# Editing a minibinder against Ala-tRNA(Pro) deacylase

Target, Ala-tRNA(Pro) deacylase: MDQQKKVFEMLNALDIEYQIMYHQAVFTVEEMDDLRITQYGDICKNLFLRDAKGERHFLVVLDKDKKADLKNIQEQLGCTRLSFASEERLHRYLQIHKGEVTPLAIINDFEAIVEVVLDNDLVGKNKLGFHPNDNTATVWISFEALKKVINQNGNRVHFVTI

Starting minibinder: QSIIELLERYADNPTAPEAIIWLINVARNRNRKFYEETGDEEVERLIKEAEFLTEKLKEAFEKGDRDSAQFYLKEIIKVLKEIEKLKQ

In silico complex, binder last:
């Protein structure tokens, strides 16, 4: 319930410029396209992954039109085999549910233990769309603003070519 | 922009509880990392003092007690400044 409020207060505290679009709940990129949300900027896929032992967790961000090659990402990270983390882990570490995965959830990572993995193709983008930890809205921010949020929260960042 | 500078924007008018609590946590994580690297016991003591004050700040926000929230936020800022002096 207060997930959106927390995101907006954080963006305001950091003097980040953003635009908000409210809409019905969406669970897929296809649903966002059907509501014409995707015409207003670049939409990302956001994947919550874990390593083989489930000790490391990764939030991977890439353009919606790209395919995530988990083996390629694993090789660039130098980690053990990657797989999708369970919804239980998603809730435990980021306090969000399936259909709500967003890099803005990093502000819920109290100990800054989730590692963020950014696709190099996002660099320089001015209008990226992310859910404010609630899939009934989309927040539009620049890639530089996204980096500022992650850096301020203190999470480790990796850049990969996907 | 230091975390203390960002928090000071709210010191006289603590109207953004979620942002304030988030900024305090960011400072806590950075100060805990410093303690882990140095073993400075005074830094650890001050971190725990700030944690106690933060619980009181959260209670004040929950009650809508703006005067108490202002008081505790200002005390937290003082503690964070003391930690910064120890890092010099």

None of these binders was made or tested; all structures and binding effects are predictions.

## E18→A and N29→R

Against the target, the variant with E18→A and N29→R was predicted to perform better than the starting sequence. Both edits lay in the binder's second helix. N29 had hydrogen-bonded to the backbone of target F110; the longer arginine kept that bond, reached the backbone of N153 and lay against E111 and A112. A18 retained contact with target K6 and a backbone hydrogen bond to E9, but no longer packed against E9. Binder Y10 also settled against target A13. The arginine's reach may have helped, though neither edit was tried alone. This variant became the parent sequence.

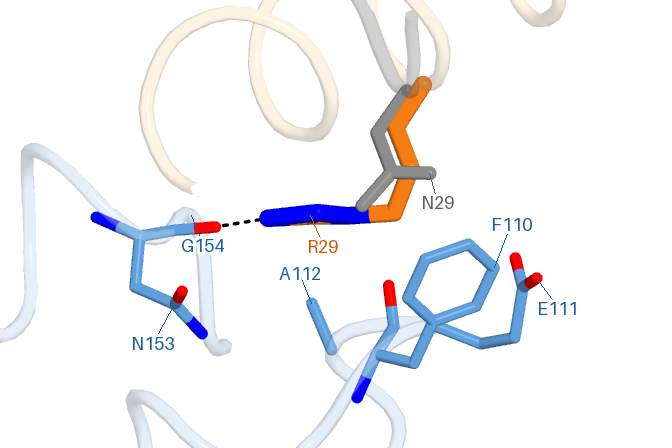
N29→R beside target F110, E111, A112 and N153, with the old side chain gray, the new one orange and target residues blue. Here and below, any dashes link polar atoms that lie close in one sampled model; a bond that most other predictions lack is treated as absent in the text.

## R9→H and Y10→H

R9→H and Y10→H rendered the binder less potent in the prediction. In the first helix, R9 had formed a salt bridge with target D15, and Y10 had rested against target A13. Histidine, shorter than either and mostly uncharged, made no lasting contact at position 9 and only grazed A13 from position 10. Either loss could have mattered, and the parent sequence was kept.

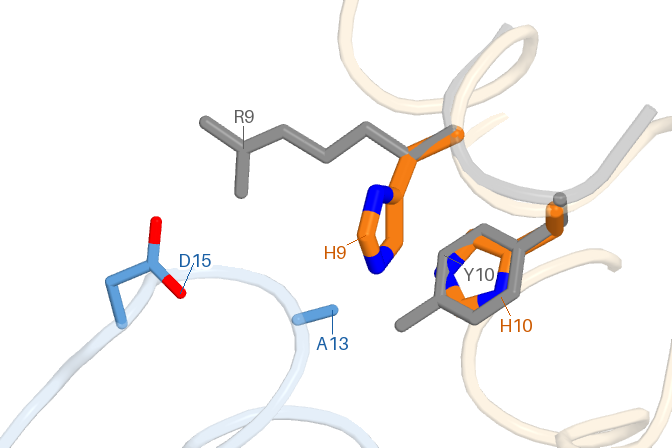
R9→H and Y10→H with target A13 and D15.

## I3→V and V26→I

Together, I3→V and V26→I strengthened predicted binding. Position 3, in the first helix, only brushed target Q152 with either residue. In the second helix, V26 had skimmed target Q152 and N153, whereas isoleucine, one carbon larger, sat firmly against Q152. Binder Q1 gained a backbone hydrogen bond to Q152, while R28 lost contact with target F110. A snugger fit at position 26 was a plausible but unproven cause. Both edits were carried forward.

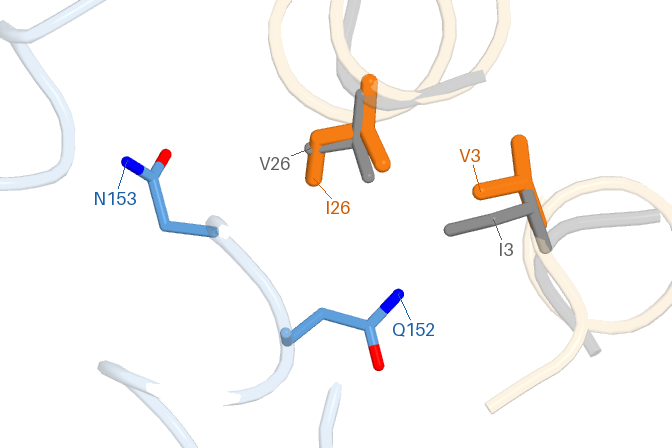
V26→I and I3→V with target Q152 and N153.

## R66→K

The model suggested that R66→K left recognition of the target about the same. This fourth-helix position made no sustained target contact with either residue, and the swap preserved its positive charge. Binder R28 regained contact with target F110, to no evident benefit. The parent sequence stayed unchanged.

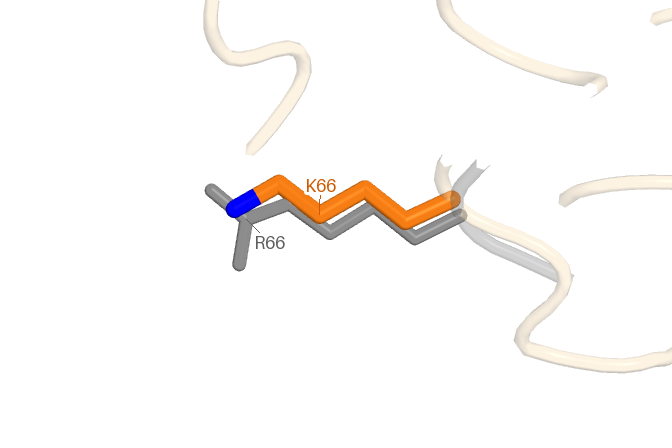
R66→K, with no target residue close enough to be drawn.

## Y10→L and I26→E

The variant with Y10→L and I26→E was predicted to perform far worse than the parent sequence. It could not be placed reliably on the target, so its contacts were unknown. The edits replaced the aromatic ring beside target A13 and put a charge where isoleucine had met target Q152. Shielding a carboxylate from water is costly, which offered one possible explanation. Neither edit was kept.

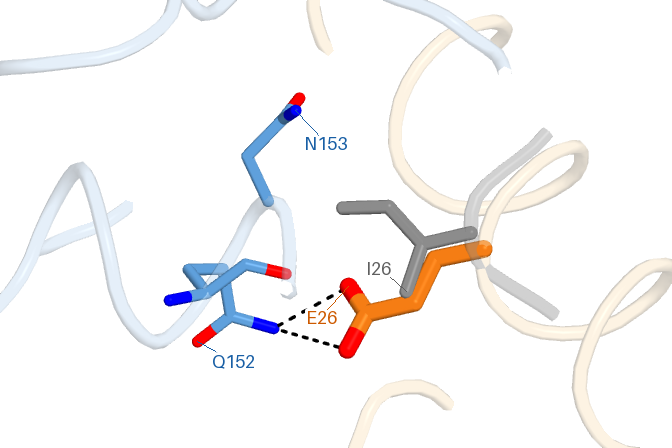
I26→E with target Q152 and N153.

## P17→G

P17→G made the binder less potent in the model and was dropped. Near the start of the second helix, proline and glycine alike made only glancing contact with target E9. Farther along, binder N25 lost its hydrogen bond to the backbone of target F110. The local contacts did not explain the decline; exchanging rigid proline for flexible glycine may have loosened the helix.

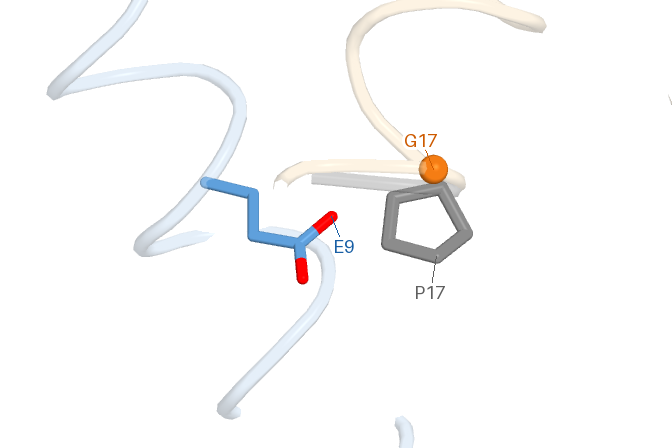
P17→G with target E9.

## R9→Y and I26→L

The effect of R9→Y with I26→L was to weaken predicted binding greatly. Tyrosine reproduced neither the arginine's salt bridge with target D15 nor its hydrogen bond to the backbone of A13. Leucine still lay against target Q152 and also met N153, but binder Q1 lost its backbone bond to Q152. The missing arginine was the more obvious suspect, although leucine's different branching could have contributed. The parent sequence was retained.

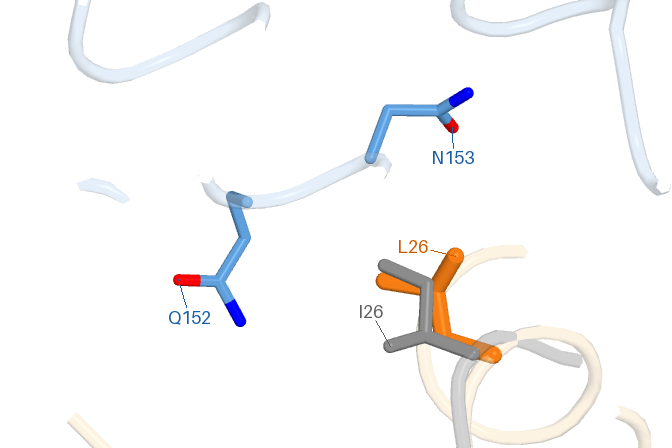
I26→L with target Q152 and N153.

## A18→Y

The model suggested that A18→Y enhanced recognition of the target. Alanine had touched target K6 and made a backbone hydrogen bond to E9. Tyrosine preserved that bond and spread across K5, K6 and E9 on the target helix. Although these residues are charged, their carbon stems offer a surface for an aromatic ring, and covering it probably accounted for the gain. This variant became the parent sequence.

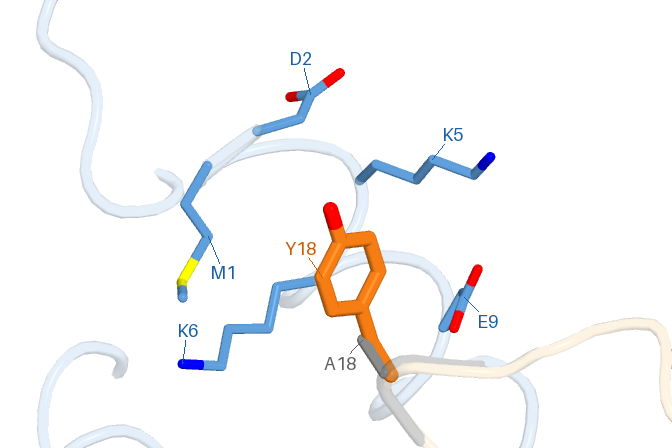
A18→Y with target residues including K5, K6 and E9.

## I26→H and R28→D

With I26→H and R28→D, the variant's predicted performance fell far below that of the parent sequence. Histidine traded isoleucine's close fit against target Q152 and N153 for a hydrogen bond to the Q152 backbone, and binder Q1 lost its own bond to Q152. R28, in the second helix, had formed a salt bridge with target E111; aspartate reversed the charge and made no stable contact. Lost packing and charge repulsion were both plausible causes. The pair was discarded.

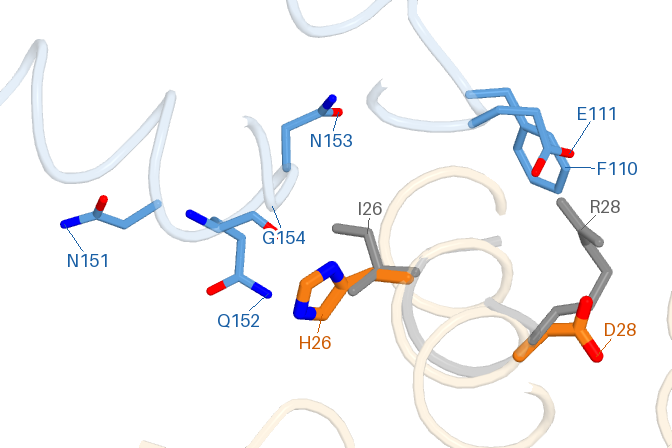
I26→H and R28→D with target residues including F110, E111, Q152 and N153.

## A19→S and R29→K

A19→S and R29→K left the binder far less potent in the prediction. In the second helix, serine kept alanine's contact and backbone hydrogen bond with target E9. Lysine still reached target E111 and the N153 backbone, but lost the F110 backbone bond and the A112 contact. Binder Q1 also lost its bond to target Q152. Arginine's broad guanidinium group can bridge separate acceptors, so charge alone may have been insufficient, though serine could have shared the blame. Neither edit was adopted.

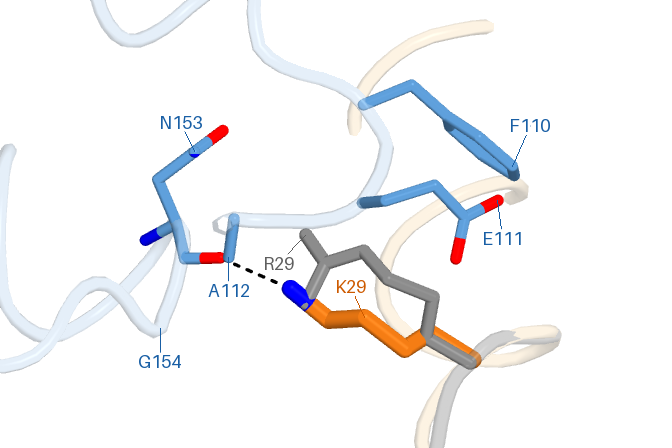
R29→K with target F110, E111, A112 and N153.

## A19→E

A19→E sharply weakened predicted binding and was not kept. Alanine had sat directly against target E9, and with glutamate the model found no trustworthy arrangement of the complex. A larger, negative side chain probably crowded this close approach, repelled E9, or both.

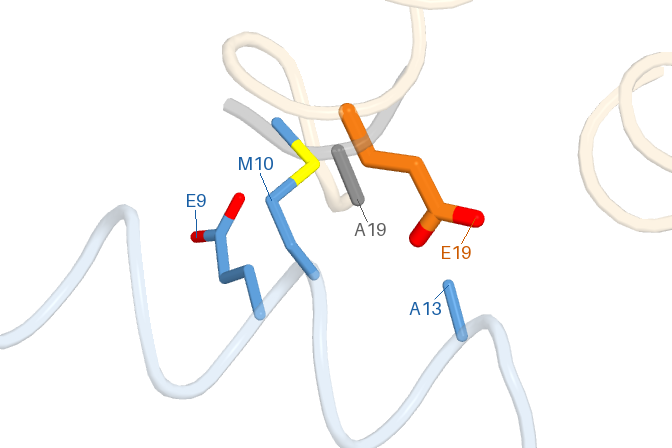
A19→E with target E9, M10 and A13.

## N25→G

The model suggested that N25→G had little effect on recognition. Asparagine, in the second helix, had leaned against target F110 and hydrogen-bonded to its backbone. Glycine gave up both interactions, and binder R28 lost its salt bridge with target E111. These contacts were apparently dispensable, a reminder that a visible bond need not contribute much. The parent sequence remained in place.

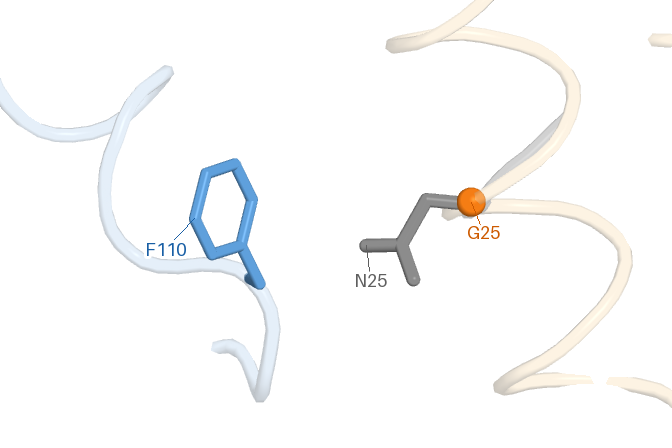
N25→G with target F110.

## Q1→S and Y18→N

The variant with Q1→S and Y18→N was predicted to perform worse than the parent sequence. At the binder's N-terminus, serine lost the backbone hydrogen bond to target Q152 and scarcely reached that residue. Asparagine kept contact with target K6 and E9 and added a hydrogen bond to E9, but left K5 uncovered. The result was consistent with a preference for a broad ring at position 18, although Q1→S may also have cost something. Both edits were dropped.

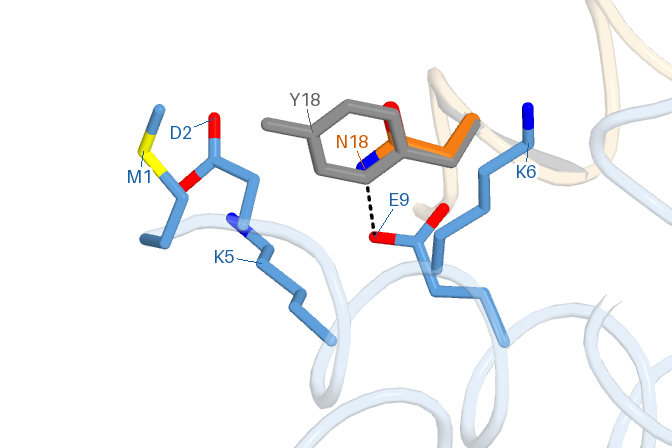
Y18→N with target residues including K5, K6 and E9.

## A19→V and R29→Y

A19→V and R29→Y rendered the binder far less potent in the model. Valine kept the contacts with target E9 and added A13. Tyrosine lay against target F110 and E111 but lost arginine's backbone bonds to F110 and N153 and its contact with A112. Elsewhere, binder W22 shifted from target L14 to F110, while binder Y10 and I26 lost contact with target A13 and Q152, respectively. Extra bulk at position 19 or the missing bonds at 29 may have displaced the binder. The parent sequence was kept.

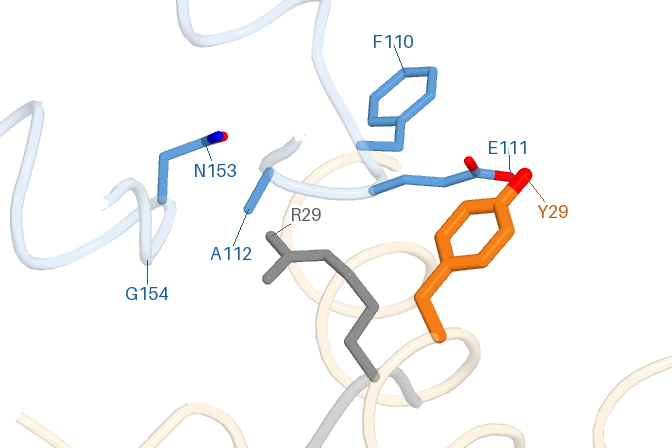
R29→Y with target F110, E111, A112 and N153.

## I26→N

I26→N weakened predicted binding. Asparagine replaced isoleucine's packing against target Q152 and N153 with a hydrogen bond to the Q152 backbone. Binder Y18 gained contact with target M1 and binder L23 with Q152, while Q1 lost its bond to Q152. This single edit suggested that nonpolar bulk was worth more here than a hydrogen bond, even beside polar target residues. It was not retained.

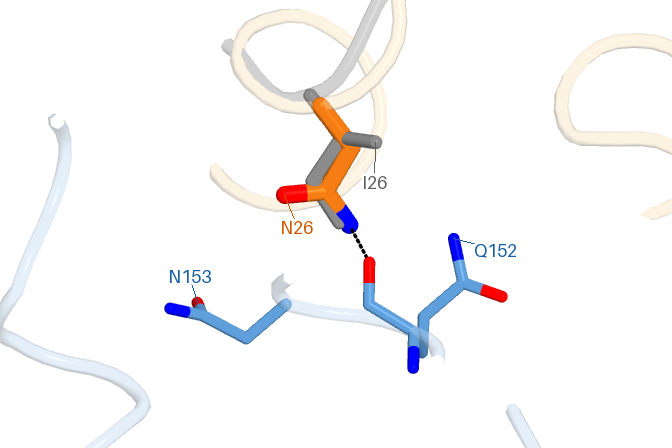
I26→N with target Q152 and N153.

## The final sequence

The best design was the A18→Y variant: QSVIELLERYADNPTAPYAIIWLINIARRRNRKFYEETGDEEVERLIKEAEFLTEKLKEAFEKGDRDSAQFYLKEIIKVLKEIEKLKQ

It differed from the start by I3→V, E18→Y, V26→I and N29→R, and was predicted to bind far better, with a confidently modelled interface.

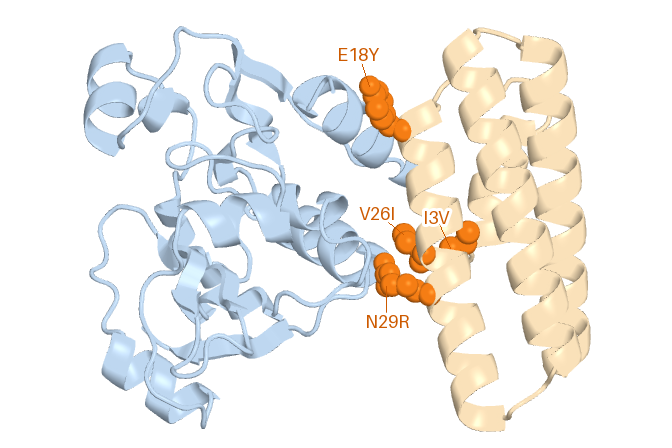
The final complex, with the target pale blue, the binder pale orange and side chains that differ from the start as orange spheres.

## What this target wants from a binder

The predictions favored an interface carried mainly by the binder's second helix: a broad aromatic at 18 across target K5, K6 and E9, a small alanine at 19 against E9, and nonpolar isoleucine at 26 against Q152 and N153. Binder W22 lay among target M10, L14, I107, Q152 and N153 and hydrogen-bonded to N153; it looked central but was never edited.

Paired edits also pointed, less directly, to arginine at 29 bridging the target F110 and N153 backbones, arginine at 9 pairing with target D15, and tyrosine at 10 beside target A13. Binder positions 25 and 66 tolerated the changes tried. The predictions argued against glycine in place of P17, bulk or negative charge at 19, polar or charged residues at 26 and, tentatively, an acid at 28 near target E111.